# Side-chain replacements in a minibinder against a cyclin-dependent kinases regulatory subunit

The target was the cyclin-dependent kinases regulatory subunit from Basidiomycota: MAPGKQPATLEELSERIIYSDRYSDDRFEYRHVILPKQMLKLIPKRYFASDDSGLLRILEEDEWRGIGITQSLGWEHFEVHAPEPHILLFRRPLPGSNANAKRQ

The starting design was a helical minibinder of 76 residues: GGELLERFAREAIRLLRESSGEDAQPNANSAYFAARLAVRSDPERARELVEELRRLAREHPEATSPEIAEAIERLR

Modelled complex:
């Protein structure tokens, strides 16, 4: 629905998601994904940490794809950035590293 | 382990110095998040990087959100 009268939907806000360039160490490449702050109000409560911190918990792939983040296979949400709960930190194993064996 | 992250962060800092307007924010964000990872690998080794990042964020207040600027100040 148009933004002039109703709150933006997750689908509408997902078009405003910002995906950083990638950076790496010797085992992983990394990126950060910045959600529009308005999106936090629309994210299901079960995706937030149970301690009432206002922070997201670590999301599984289906969960972060479900809120609208679109990126290739292999990325995992690996860390919460407490000062900016709308920024998700992702990593993916580099080719030739055996980091895929560490899924947990 | 953290040497590649430091190199990336220093390049982002270099690009931040050359940036204006819209181009500055992505470089500052990238420098911060890469520096954060580098600090975890070896905080003593990353100390000079962190100090440079703080100085540049103060010199370019338009380049960061208030939250990222504050996070940079609190980085060890």

The target site centered on strands bearing Tyr30, His32, Ile34, Glu79, Ile87 and Leu89. One neighboring loop presented Tyr23, Ser24, Asp25 and Asp26, and another His81, Pro83 and Glu84. The binder laid helix 2 across the strands, with helix 1 beside the Tyr23 loop and helix 4 beside Glu84. Every structure and effect on binding described here was computed, not measured.

## Helices 1 and 2 against the strands

The first variant, p.Leu5His + p.Arg36Lys, changed a leucine resting against target Ser24, Asp25 and Tyr30, and an arginine salt-bridged to target Glu79. It was computed to be strongly unfavorable relative to the start, which remained the running best. No reliable binding arrangement emerged, so contacts could not explain the loss.

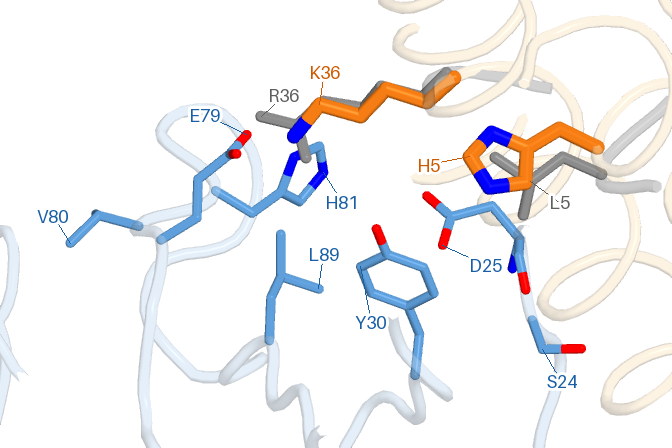
Variant p.Leu5His + p.Arg36Lys is overlaid on the earlier pose near target Asp25, Tyr30 and Glu79, with old side chains gray, new ones orange and target residues blue. Only one of the repeated predictions is pictured each time, with dashes for its possible hydrogen bonds; the text counts only contacts that most of the models share.

In helix 2, p.Pro26Met + p.Asn29Tyr replaced a proline without a steady partner and an asparagine that grazed target His32 and Ile34. Computed to be strongly favorable, the pair became the running best. Met26 met target Ile18 and Ile34, while Tyr29 lay against His32, Ile34 and Ile87 and hydrogen-bonded to Glu84, which lost its bond to binder Ser65. Covering the isoleucines probably helped, as might removing a helical proline, but neither replacement was tested alone.

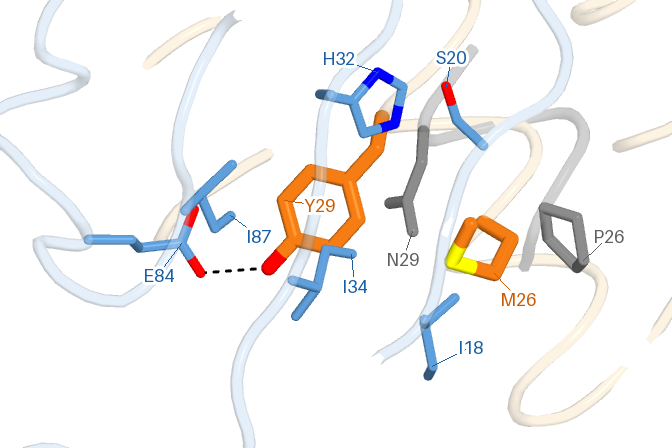
Replacements p.Pro26Met + p.Asn29Tyr appear with target Ile18, Ile34, Glu84 and Ile87.

Next, p.Tyr29Phe + p.Arg40Ile removed the hydroxyl bonded to target Glu84 and a charge paired with target Glu79. The computed effect was highly unfavorable, and the binder could not be placed with confidence. Losing either polar interaction may have been responsible.

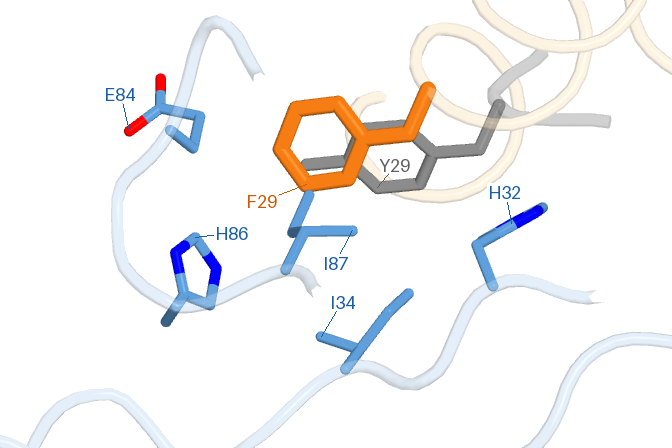
Replacement p.Tyr29Phe is shown beside target His32, Ile34, Glu84 and Ile87.

Binder Phe33 sat among target Tyr23, His32, His81, Ile87 and Leu89. The replacement p.Phe33Met was computed to be unfavorable. Methionine kept all those partners except Tyr23, while binder Tyr29 lost target Glu84 and binder Met26 lost target Ile34. A flexible chain seemingly seated the helix less well than a broad, rigid ring.

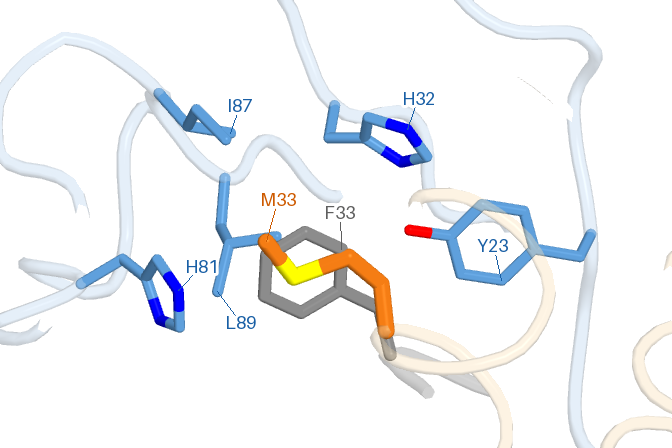
Target Tyr23, His32, His81, Ile87 and Leu89 surround p.Phe33Met.

## The loops around target Tyr23 and His81

In helix 1, p.Phe8Val shortened a side chain that lay against target Asp21 and Tyr23. This was predicted to be unfavorable. Val8 retained only Tyr23, and binder Ala34 lost its own contact with that ring, suggesting that valine covered the loop too sparsely.

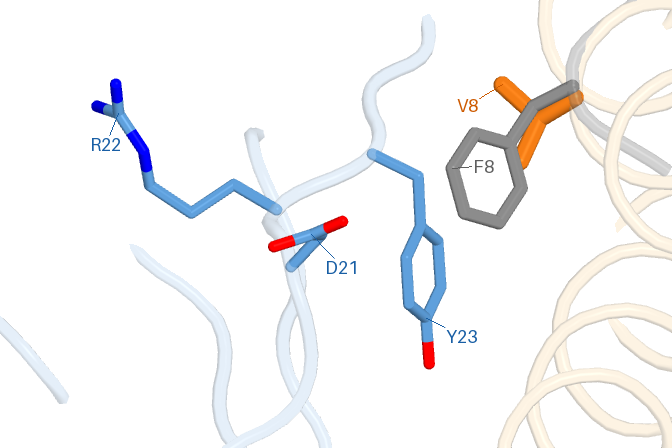
Replacement p.Phe8Val appears beside target Asp21, Arg22 and Tyr23.

Variant p.Leu4Thr + p.Phe8Gln changed the same phenylalanine along with a leucine that brushed target Ser24 and Asp25. It was computed to be about neutral and was not carried forward. Thr4 skimmed Ser24, while Gln8 touched target Tyr23 and hydrogen-bonded to the Ser24 backbone. That bond, or one regained between binder Ser65 and target Glu84, may have offset the missing ring.

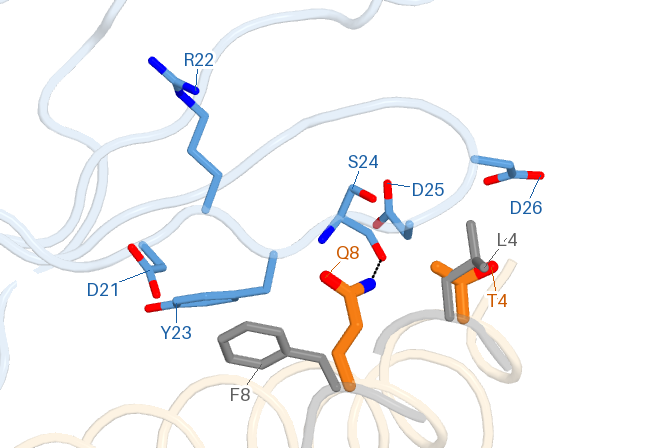
Replacements p.Leu4Thr + p.Phe8Gln are shown along the target loop from Asp21 to Asp26.

With p.Tyr32Arg + p.Phe33Asn, the binder exchanged a ring resting on target His81 and the neighboring ring at the center of the site. The pair was computed to be very unfavorable and gave no dependable pose. Burying polar groups near target Ile87 and Leu89 would plausibly be costly, though no contacts were available to support this.

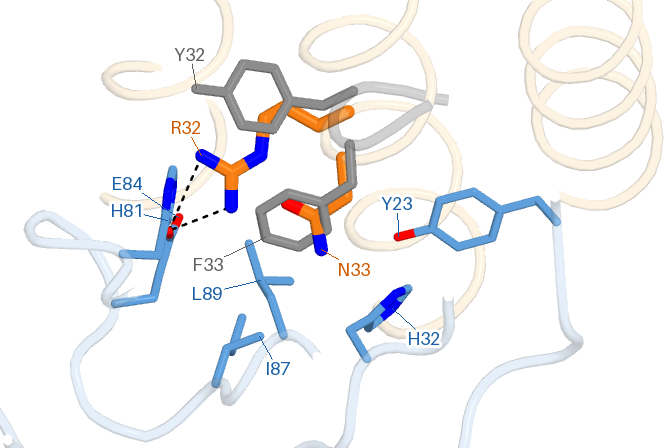
Replacements p.Tyr32Arg + p.Phe33Asn appear with target His81, Ile87 and Leu89.

Variant p.Leu5Ile moved the branch point of the side chain touching target Ser24, Asp25 and Tyr30. Its computed effect was unfavorable. Ile5 kept the loop contacts but missed Tyr30. Since the two isomers are similarly hydrophobic, shape probably made the difference.

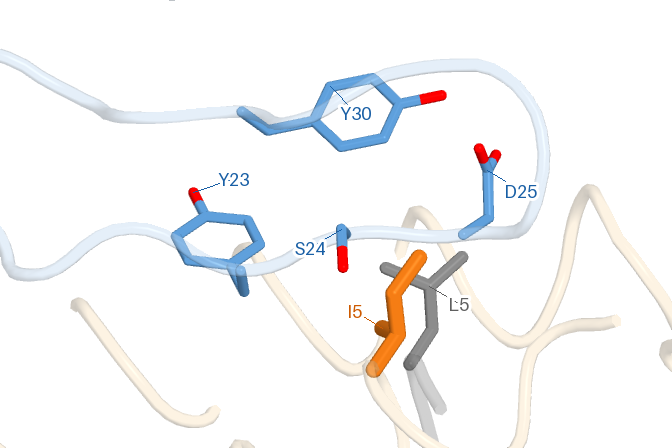
Replacement p.Leu5Ile is drawn with target Ser24, Asp25 and Tyr30.

One position earlier, p.Leu4Glu put a charge where leucine had only skimmed target Ser24 and Asp25. It was computed to be favorable and joined Met26 and Tyr29 in the running best. Glu4 made just glancing contact with target Ser24, Asp25 and Asp26. These contacts did not explain the gain, since neighboring acids would ordinarily repel.

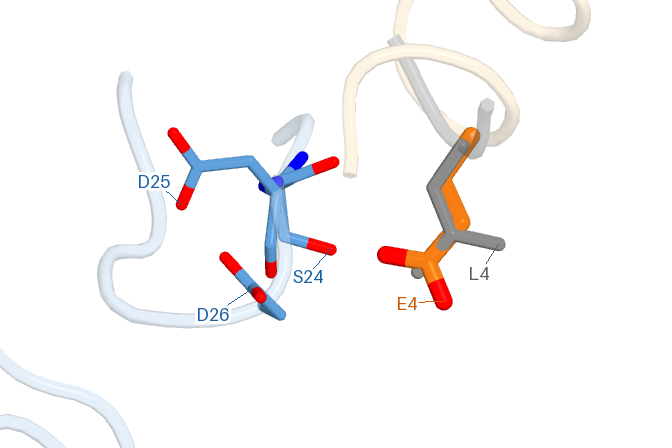
Replacement p.Leu4Glu appears near target Ser24, Asp25 and Asp26.

## Target Glu79 and the central patch

Binder Arg36 formed a salt bridge with target Glu79 and a hydrogen bond with His81. Removing its side chain through p.Arg36Gly was computed to be unfavorable. Gly36 had no lasting partner, and binder Phe33 lost target His81, although binder Tyr32 gained contacts with that loop. The missing bridge and glycine's tendency to loosen helices were both plausible causes.

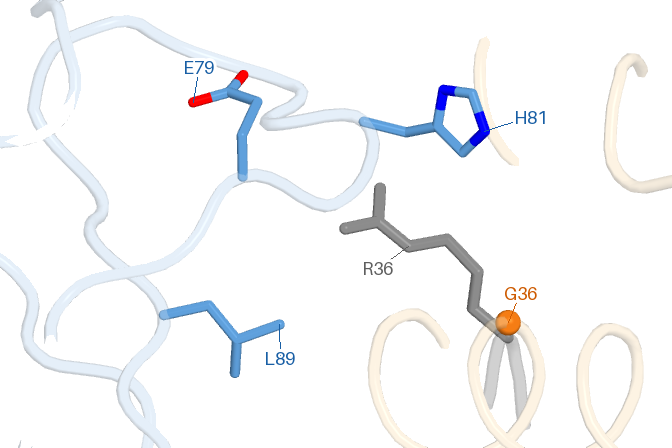
Replacement p.Arg36Gly is shown with target Glu79, His81 and Leu89.

Variant p.Gly1Tyr + p.Leu5Tyr altered the terminal glycine, which grazed target Asp25 and Asp26, and the leucine then lying against target Tyr23, Ser24 and Asp25. The prediction was strongly unfavorable, with no trustworthy placement of the binder. A ring may have been too bulky at position 5, but its effect was not isolated.

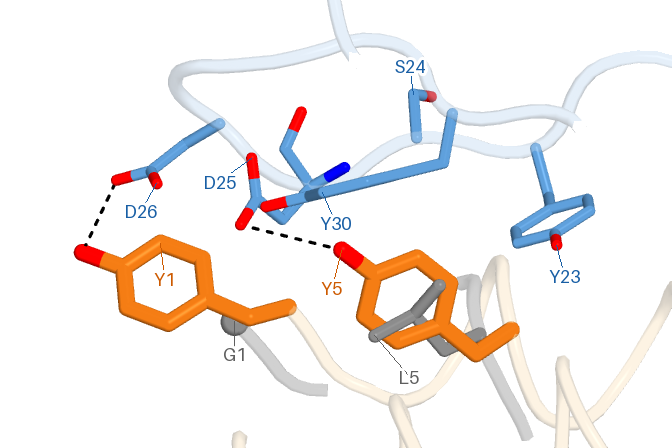
Replacements p.Gly1Tyr + p.Leu5Tyr appear with target Tyr23, Asp25, Asp26 and Tyr30.

In p.Arg40Lys, one basic residue replaced another at a salt bridge to target Glu79. This was computed to be unfavorable, even though Lys40 kept the bridge. The contacts gave no explanation; arginine's broader, forked end may simply have suited the carboxylate better.

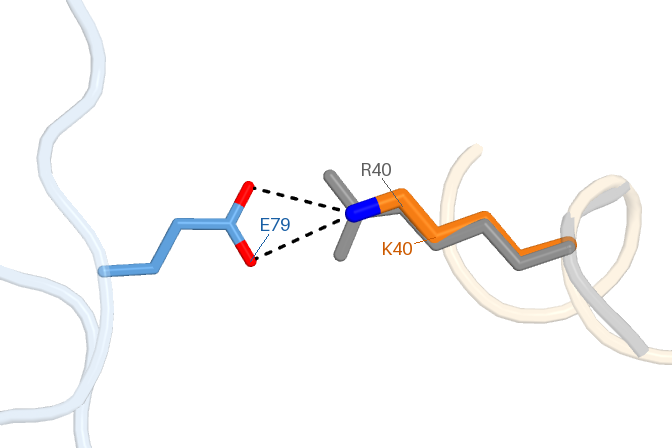
Replacement p.Arg40Lys is drawn beside target Glu79.

Variant p.Glu4Ser + p.Phe33Ser changed the glutamate at the fringe of the target's Tyr23 loop and the ring contacting target His32, His81, Ile87 and Leu89. It was computed to be highly unfavorable. Both serines made only faint contact, and binder Tyr29 lost its hydrogen bond to target Glu84. An underfilled center seemed the likeliest cause, consistent with the earlier position 33 variants, though Ser4 may have contributed.

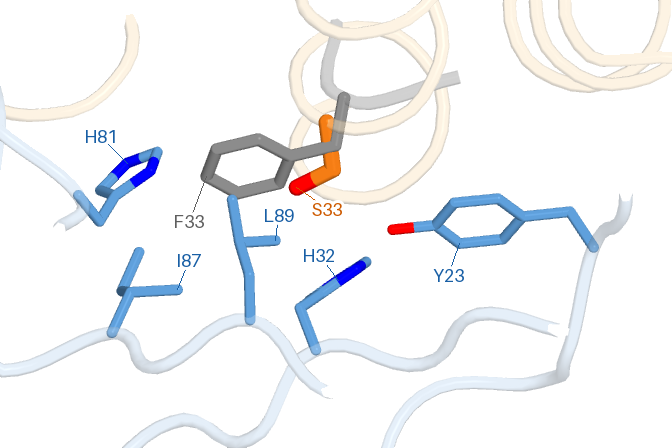
Replacement p.Phe33Ser appears among target Tyr23, His32, His81, Ile87 and Leu89.

## The flanks around target Tyr23 and Glu84

Binder Phe8 lay against target Asp21 and Tyr23, and binder Met26 against target Ile18 and Ile34. Changing both, in p.Phe8Leu + p.Met26Pro, was predicted to be very unfavorable. Leu8 merely brushed target Ser24 and Asp25, Pro26 grazed target His32, and binder Leu5 and Leu37 lost target Tyr23. Packing apparently loosened along both helices.

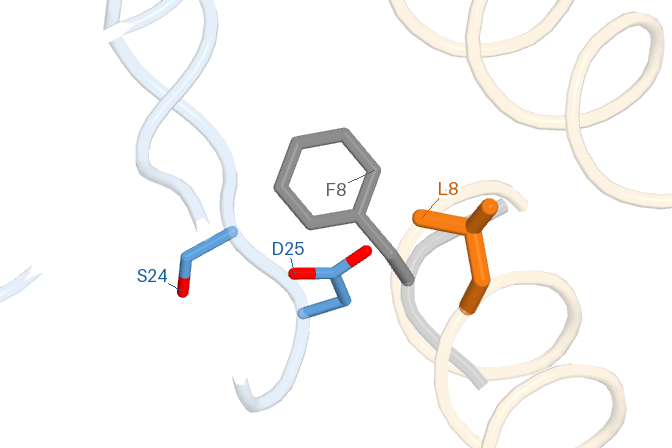
Replacement p.Phe8Leu is shown near target Ser24 and Asp25, with the old binder overlaid on the new pose.

Variant p.Phe8His + p.Glu67Tyr replaced that phenylalanine again, plus a helix 4 glutamate touching target Pro83 and the like-charged Glu84. The computed result was unfavorable. Tyr67 kept both partners without the repulsion, whereas His8 held target Tyr23 but not Asp21. Reduced loop coverage, without the backbone bond that glutamine had made, may have outweighed any electrostatic relief.

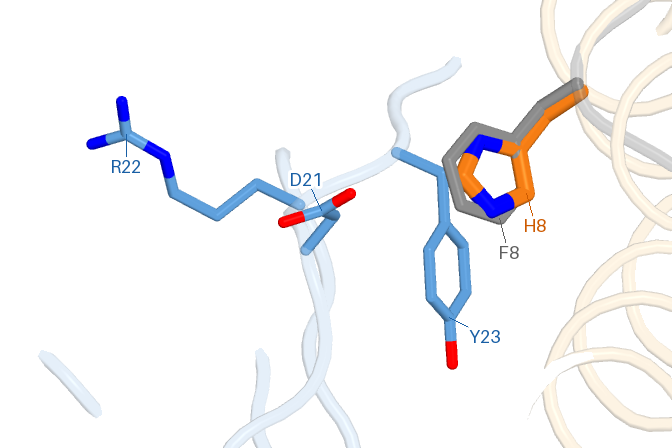
Replacement p.Phe8His appears beside target Asp21, Arg22 and Tyr23.

In p.Tyr29Arg + p.Ser30Thr, the outgoing tyrosine had touched target Ile34 and Ile87 and hydrogen-bonded to Glu84, while the serine had skimmed target His32. The pair was computed to be favorable and entered the running best. Arg29 formed a salt bridge with Glu84 while still leaning on Ile87, and binder Thr30 and Phe33 both gained contact with target Tyr23, which binder Leu5 and Ala34 lost. The charge pair, threonine's extra methyl group or both could have supplied the gain.

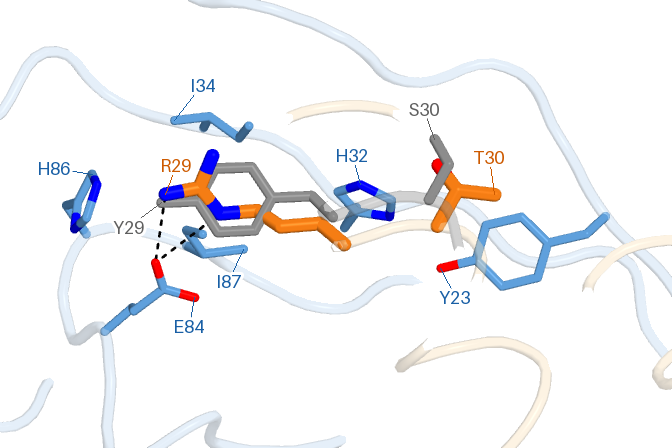
Replacements p.Tyr29Arg + p.Ser30Thr are drawn with target Tyr23, His32, Glu84 and Ile87.

Binder Ser41 had no consistent contact with the target. Lengthening it through p.Ser41Arg was computed to be roughly neutral, leaving the running best unchanged. Arg41 bridged to target Asp25 and Asp26 but also approached target Arg27. Repulsion and the cost of ordering a long side chain may have canceled the attraction.

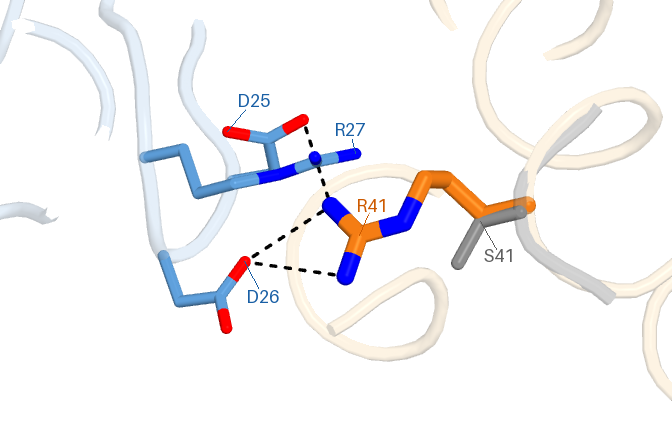
Replacement p.Ser41Arg appears near target Asp25, Asp26 and Arg27.

Variant p.Leu5Lys + p.Ile68Met replaced the leucine against target Ser24, Asp25 and Tyr30 and an isoleucine against target Glu84. It was computed to be strongly unfavorable. Met68 kept its partner, while Lys5 formed a salt bridge with Asp25 but lost Ser24 and Tyr30. The bridge was probably a poor trade for leucine's fit, although Met68 could have shared the cost.

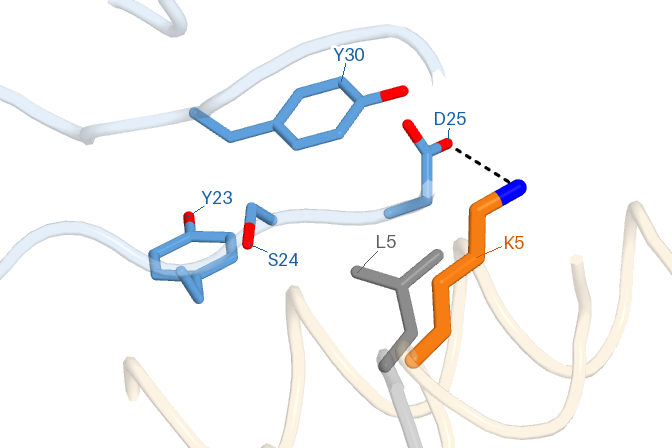
Replacement p.Leu5Lys is shown with target Ser24, Asp25 and Tyr30.

## The whole interface

The best design overall carried p.Leu4Glu + p.Pro26Met + p.Asn29Arg + p.Ser30Thr: GGEELERFAREAIRLLRESSGEDAQMNARTAYFAARLAVRSDPERARELVEELRRLAREHPEATSPEIAEAIERLR

It was computed to be far more favorable than the start, and its interface was predicted with confidence.

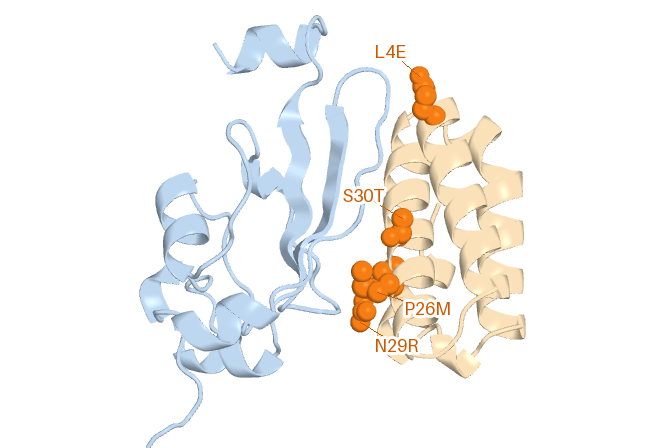
The final complex shows the target in pale blue and the binder in pale orange, with side chains that differ from the start as orange spheres.

The predictions favored a binder with a closely fitted hydrophobic center and arginines facing the target's glutamates. On helix 2, that meant phenylalanine at 33 over target His32, Ile87 and Leu89, and arginines at 36 and 40 toward target Glu79. Methionine at 26 near target Ile18, arginine at 29 toward target Glu84 and threonine at 30 against target Tyr23 were also favored, though only in paired replacements. Binder Leu37, never varied, rested on target Tyr23 and Tyr30.

On helix 1, the predictions preferred leucine at 5 and, for unclear reasons, glutamate at 4. Position 8 suited phenylalanine, with a hydrogen-bonding glutamine as a possible alternative. They argued against shrinking binder Phe33, reshaping Leu5 or replacing Arg36 or Arg40, and against assuming that an added salt bridge would improve a design regardless of its neighbors or the packing it displaced.